# Side-chain replacements in a minibinder against a BLUF domain protein

The target was a BLUF domain-containing protein from Endozoicomonas, and the sequence used may represent a single domain of it. Its binding site was a largely hydrophobic surface, formed by β-strands and the C-terminal helices, with acidic residues along its edges. No assay was performed: all structures and all effects on binding were computed.

Target sequence: MHLIIYTSRYTGETSQIGRDLSTITETAKKNNPSLNITGLLFYHNQQFLQIIEGEQPDLEGLMKVVTADPRHKEVVRIVDEELPERGFSDWNMDSFNLSEQQQLAADQLTAIKELYSENFAMQSDSVVDFYRSMLSDDGSL

Starting binder, 80 residues: MSKKEKKKRKRKFRKAMRKGARALKKKLKKEGKSPEDRAKLYNEMLKEYRKLRKKYLGSGGPYDYLFRILLALAIFLLSN

Backbone model:
Amino acid sequence: MHLIIYTSRYTGETSQIGRDLSTITETAKKNNPSLNITGLLFYHNQQFLQIIEGEQPDLEGLMKVVTADPRHKEVVRIVDEELPERGFSDWNMDSFNLSEQQQLAADQLTAIKELYSENFAMQSDSVVDFYRSMLSDDGSL
Amino acid sequence: MSKKEKKKRKRKFRKAMRKGARALKKKLKKEGKSPEDRAKLYNEMLKEYRKLRKKYLGSGGPYDYLFRILLALAIFLLSN
């Protein structure tokens, strides 16, 4: 089992991001089950963050397709590591449009936490608190 | 370990994590300009998190998948 997290730059117009996220998500939902790939896609400020998990050969195959997709460019892996077990056992692909938020909303953070709570229940409150501290504006003063 | 002592250690862990978050936030602004630099800071914070868990909560904890995801997302939002 392997984890890749990459960033990329969206090439489309801001007005088209909703359609493009839907199309990307629908394509992933069709194709990822046969490849045993699960993940999350985030959009913010003309950039993507994608988190994908699966067997390493299957992920490398997907990365070739992703790198060739004209809806983004400047694909850079920030995490590329082995996993002991899958984090998204029931998730093929989900997308989150964060364009209207300068900081992640508490409801979105709660939704992400609940996706993982079965696997990480002991530490989840402390991890969420860390995340909120990272995005807090009081630290900028 | 008593119920009271476990609660105290967890409180200390959360405090140390908040301090780590503030330090990482500063490093990102100063040193986190490229995706490669952000990946370095990601791995440094992951190592720090593991040390803090061991110090306050003991060894042998589960794989930190939620932390990895939320750390990557926080860095992404702060860097863009």

In the starting model, binder helix 3 lay across the strands and helices of the site. Binder helix 1 ran along target S126 to M134, and helix 2 reached target V76 to V79. Each variant was built on and compared with the baseline, the best design up to that point.

## L77E

By the model's reckoning, the L77E variant bound about as well as the starting design, which remained the baseline. L77, in binder helix 3, had rested against target H44, L98 and L135. Glutamate lost H44, kept both leucines, reached Q103 and hydrogen-bonded to Y131. That bond may have offset the cost of placing a charge among hydrophobic residues.

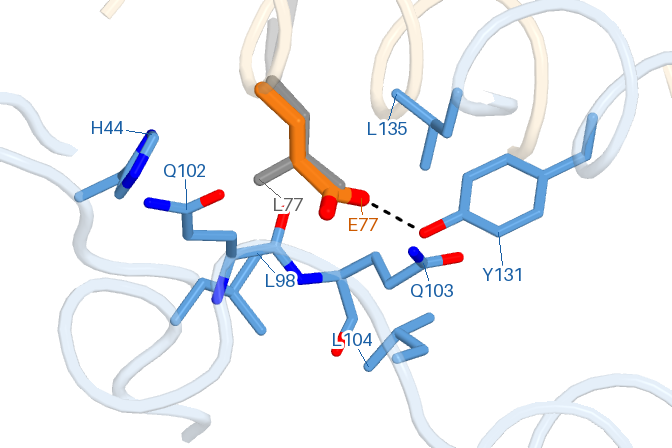
L77E near target H44, L98, Q103, Y131 and L135, with the old side chain gray, the new one orange and target residues blue. These views use one predicted model apiece and draw its polar contacts as dashes; the description keeps to bonds found in a majority of the models.

## R22K, K25R and F76I

According to the structural model, R22K, K25R and F76I together increased binding. In helix 1, neither residue at position 22 held a persistent target contact. K25 had touched target M134 and hydrogen-bonded to the S136 backbone, whereas arginine bonded to the backbones of both, as its branched guanidinium group allows.

In helix 3, the smaller I76 gave up packing against target F42 and H44, retained Q47, F48 and L49, and formed a backbone hydrogen bond to H44. Binder R38 also gained a hydrogen bond to target Q47. No single replacement could be credited, and all three were carried into the new baseline.

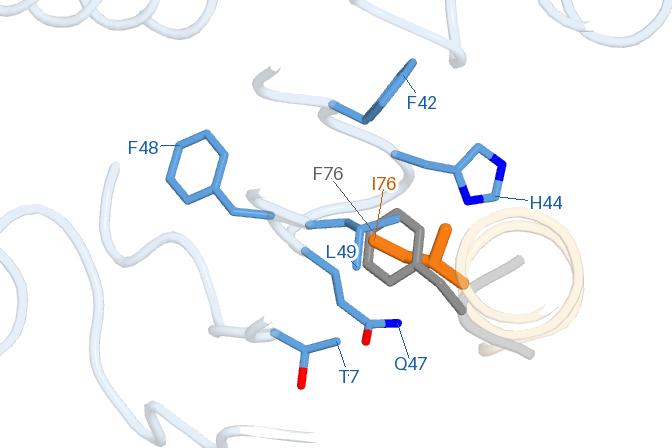
F76I beside target F42, H44, Q47, F48 and L49.

## R68D

Modelled with the target, the R68D variant appeared a far weaker binder and was discarded. R68, in helix 3, had formed a salt bridge with target E81. Aspartate could not be placed reliably in a complex, probably because it turned that attraction into repulsion.

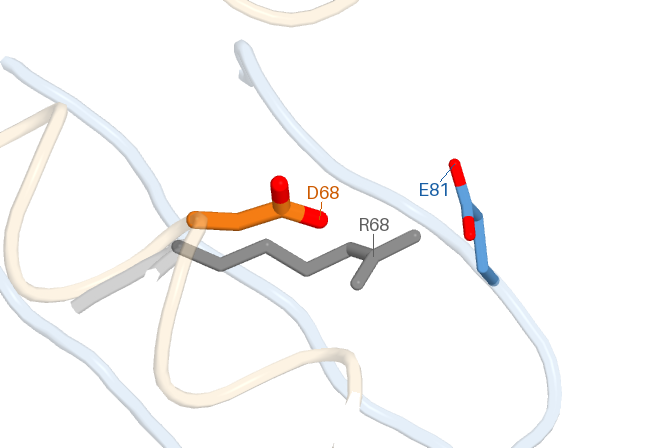
R68D and target E81.

## R18K, R25Q and L73F

The variant combining R18K, R25Q and L73F was predicted to bind far more weakly and was not kept. In the baseline, R18 formed a salt bridge with target D129, R25 bonded to the target backbone, and L73 in helix 3 lay against target F42, L49 and Y131. The variant yielded no dependable complex. Phenylalanine may have crowded the hydrophobic pocket, but the helix 1 changes could also have contributed.

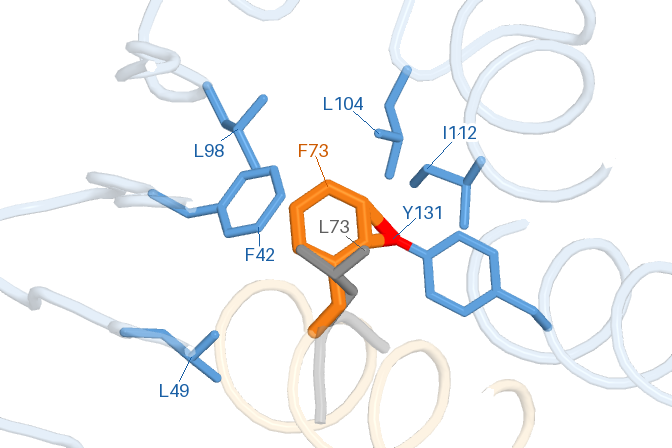
L73F among target F42, L49, L98 and Y131.

## R18H, F67I and L73V

In the model, R18H, F67I and L73V together sharply decreased binding, so the baseline stood. H18 exchanged the salt bridge with target D129 for a hydrogen bond to S133, although binder R14 now paired with D129. I67, in helix 3, retained the phenylalanine's contacts with target V127 and F130. V73 kept F42 and Y131 but no longer reached L49. Smaller side chains plausibly filled the interface less well, though their individual effects were unresolved.

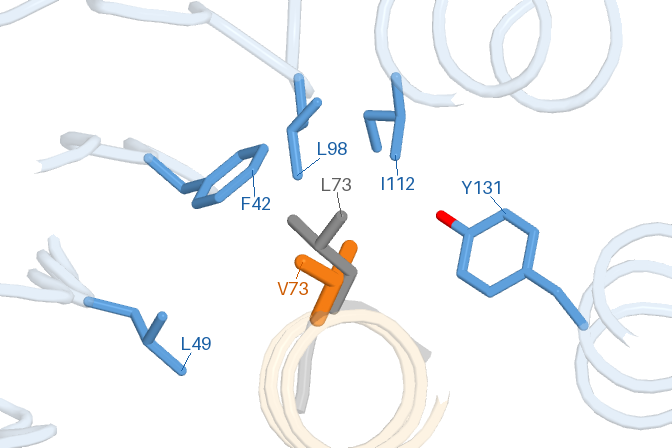
L73V with target F42, L49 and Y131.

## D64E

The D64E variant emerged from modelling as seemingly a much weaker binder and was dropped. D64, in the loop before helix 3, had only grazed target Q123 and V127, and glutamate grazed F120 instead. These marginal contacts did not explain the result. Binder Y63 lost its hydrogen bond and packing with target E81, and R38 lost its bond to target Q47, suggesting an indirect disturbance that a new salt bridge from binder R50 to E81 did not repair.

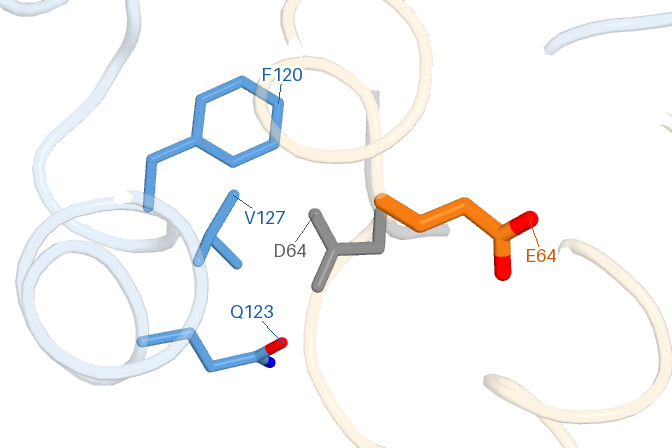
D64E near target F120, Q123 and V127.

## L73W

By the model's estimate, the L73W variant bound far more weakly and was rejected. No trustworthy binding arrangement was found. Because tryptophan was the only change, the result suggested that the space leucine occupied between target F42, L49 and Y131 could not take a bulky ring system, however hydrophobic.

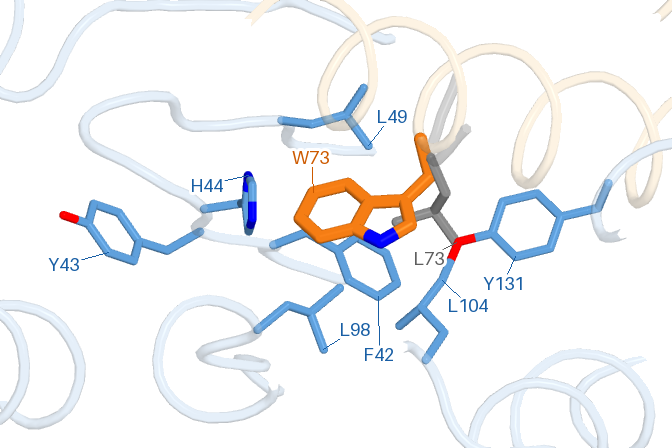
L73W amid target F42, H44, L49 and Y131.

## K10L, L66S and S79V

According to the prediction, K10L, L66S and S79V greatly decreased binding, and none was retained. Position 10, in helix 1, remained peripheral, while V79 near the C-terminus lost serine's faint contacts with target H44, N45 and Q47. L66, in helix 3, had fitted against target Y116, S124 and V127, but serine only brushed Y116 and V127. Losing this hydrophobic packing was the likeliest cause, although it was not tested alone. Binder Y63 again parted from target E81.

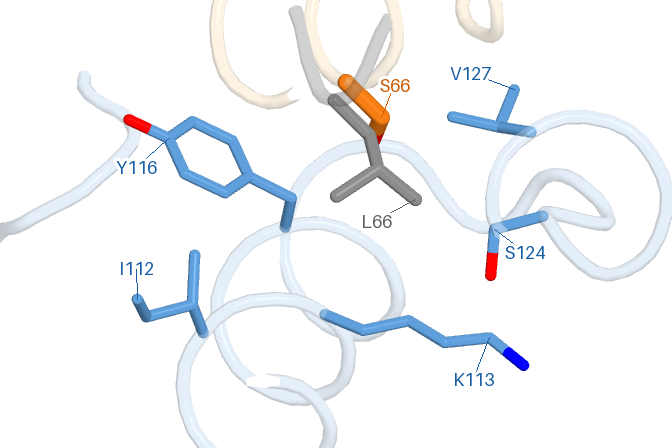
L66S facing target Y116, S124 and V127.

## L73R

Modelled in complex, the L73R variant seemed a far weaker binder and was set aside. Its position on the target was uncertain. Arginine would have put a long, charged side chain against target F42, L49 and Y131. Every variant altering L73 had fared much worse, consistent with a pocket suited to leucine in both size and polarity.

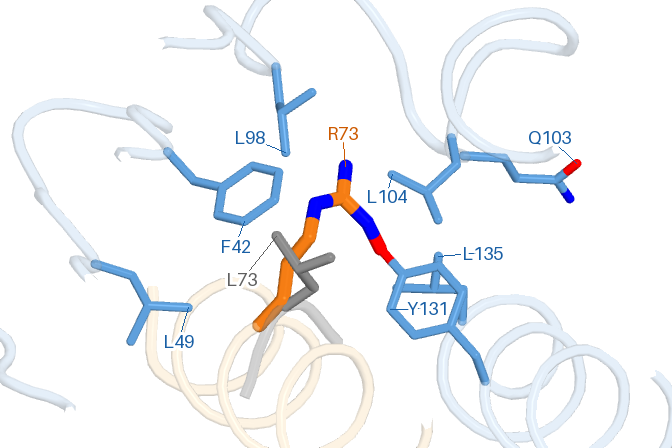
L73R surrounded by target F42, L49, L98 and Y131.

## R25S, Y49A and I69V

The variant carrying R25S, Y49A and I69V was computed to bind much more weakly, leaving the baseline unchanged. R25 had bonded to the backbone of target M134 and S136, Y49 in helix 2 had skimmed target Q123 and V127, and I69 in helix 3 had met target I51 and F88. No reliable complex resulted. Each replacement shortened a side chain, so lost reach or packing may have been responsible.

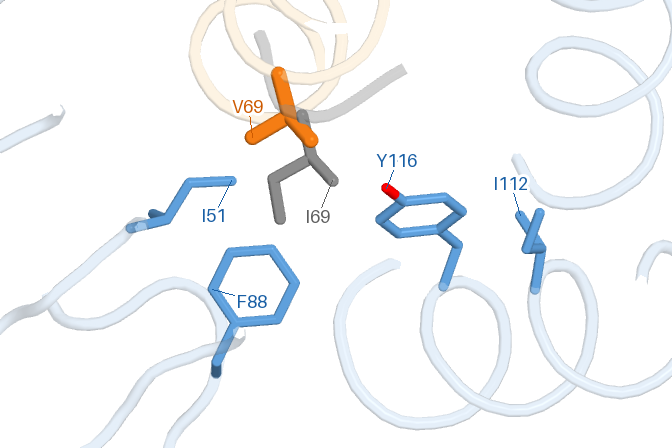
I69V near target I51 and F88.

## R18N, R25W and I76S

The structural model indicated that R18N, R25W and I76S markedly decreased binding, and they were not adopted. The binder could not be placed with confidence. Asparagine lacked the charge to pair with target D129, tryptophan was unlikely to reproduce arginine's backbone bonds, and serine offered little hydrophobic surface to target F48 and L49. Any of these could have mattered.

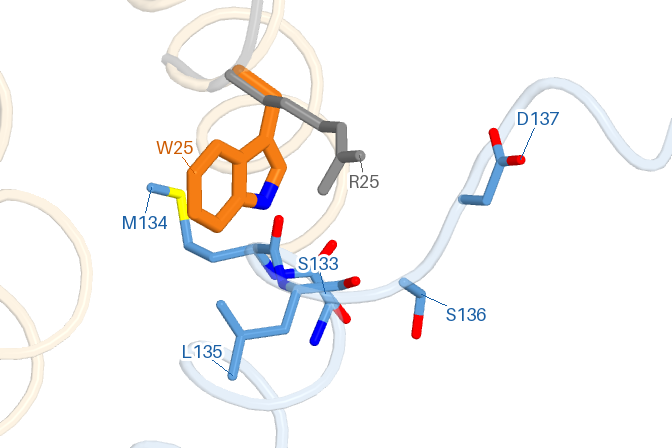
R25W, with the variant laid onto the earlier design's pose, beside target M134, S136 and D137.

## G20P

In its modelled complex, the G20P variant appeared a far weaker binder and was discarded. G20, in helix 1, had only slight contact with target F130, and proline made no lasting contact. Proline lacks the amide hydrogen needed within a helix and probably distorted this one. Consistent with that, binder R14 left target S126, R18 lost its salt bridge with D129, and A21 left S133.

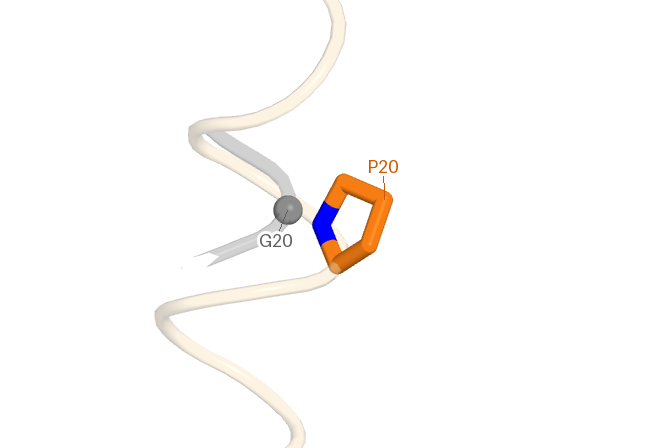
G20P, with no target residue close enough to be drawn.

## N43F

By the model's reckoning, the N43F variant bound far more weakly and was not carried forward. N43, in helix 2, had made glancing contact with target I78, and phenylalanine added only a similar touch on V79. The binder shifted on the target, and its Y63 lost target E81 and L83. The ring may have been too bulky for this strand edge.

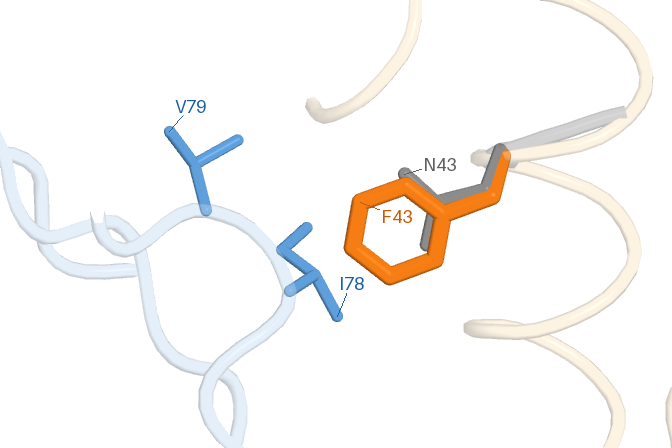
N43F beside target I78 and V79.

## L57I

According to the model, L57I decreased binding, so the baseline was retained. Both side chains, late in helix 2, barely reached target Q123, leaving the result unexplained by direct contacts. The β-branched isoleucine may have disturbed the helix and the following loop, where binder Y63 lost target E81 and L83. A new hydrogen bond from binder N43 to the target I78 backbone evidently did not compensate.

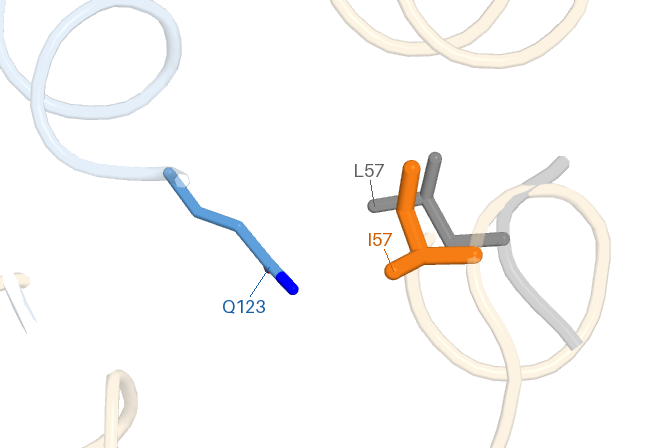
L57I and target Q123.

## N43Q

Modelled with the target, the N43Q variant was seemingly a stronger binder and became the baseline. Where asparagine had only grazed target I78, glutamine hydrogen-bonded to its backbone. An extra methylene probably let the amide reach the strand comfortably, without the bulk of phenylalanine. The improvement came despite binder I76 losing its backbone bond to target H44 and its contact with F48.

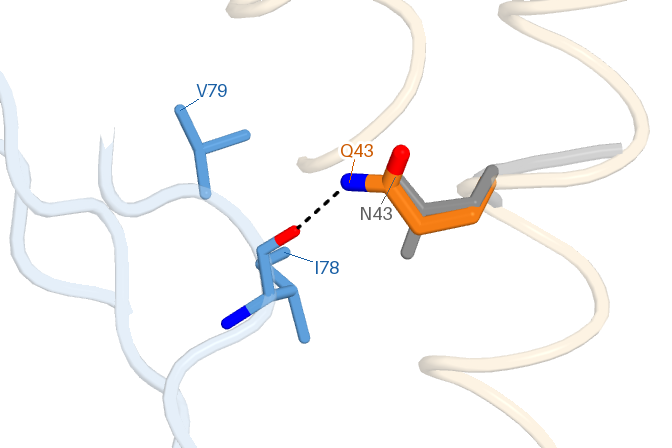
N43Q beside target I78 and V79.

## K10H

The K10H variant was predicted to bind about as well as the baseline and did not replace it. K10 had lightly touched target Q123 and S126, and histidine brushed only Q123. This position at the rim apparently contributed little with either side chain.

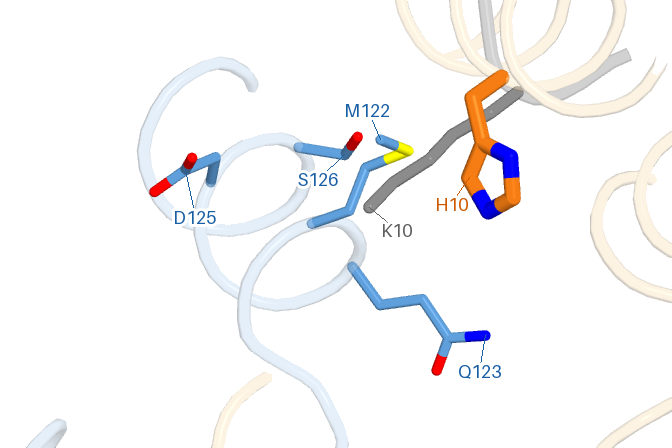
K10H near target Q123 and S126.

## Final design and the target's preferences

The best design carried R22K, K25R, N43Q and F76I. It was predicted to bind far better than the starting design, with a confidently modelled interface.

Final binder: MSKKEKKKRKRKFRKAMRKGAKALRKKLKKEGKSPEDRAKLYQEMLKEYRKLRKKYLGSGGPYDYLFRILLALAIILLSN

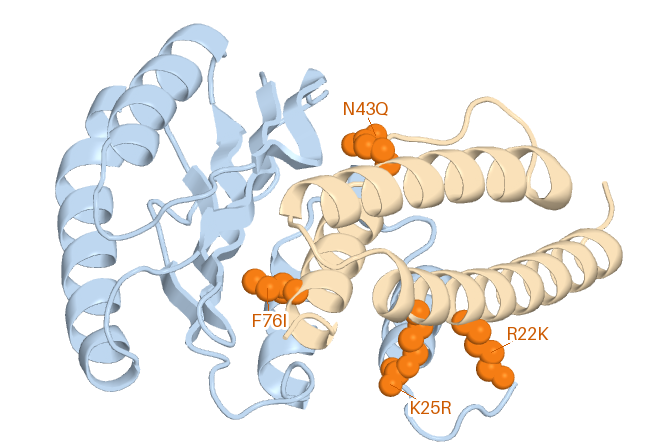
The final complex, with the target pale blue, the binder pale orange and side chains differing from the start as orange spheres.

The predictions favored a closely fitted hydrophobic face on binder helix 3. Leucine at 73, against target F42 and L49, had the clearest support. L66, F67, I69, L70 and I76 also lined the interface, although their individual contributions were not isolated. Position 77 tolerated glutamate as well as leucine.

Around this core, the models favored long polar side chains: R68 paired with target E81, and Q43 bonded to the I78 backbone. R18 at target D129 and R25 at the M134 and S136 backbone also belonged to the best design, but were changed only in combinations. The loop holding binder Y63 against target E81 appeared sensitive, since several variants predicted to be weaker lost that contact.

The predictions argued against bulk or positive charge at 73, an acidic residue at 68, an aromatic ring at 43 and proline within helix 1. Even the conservative D64E and L57I were computed to weaken binding, so a position with little target contact was not necessarily free to change.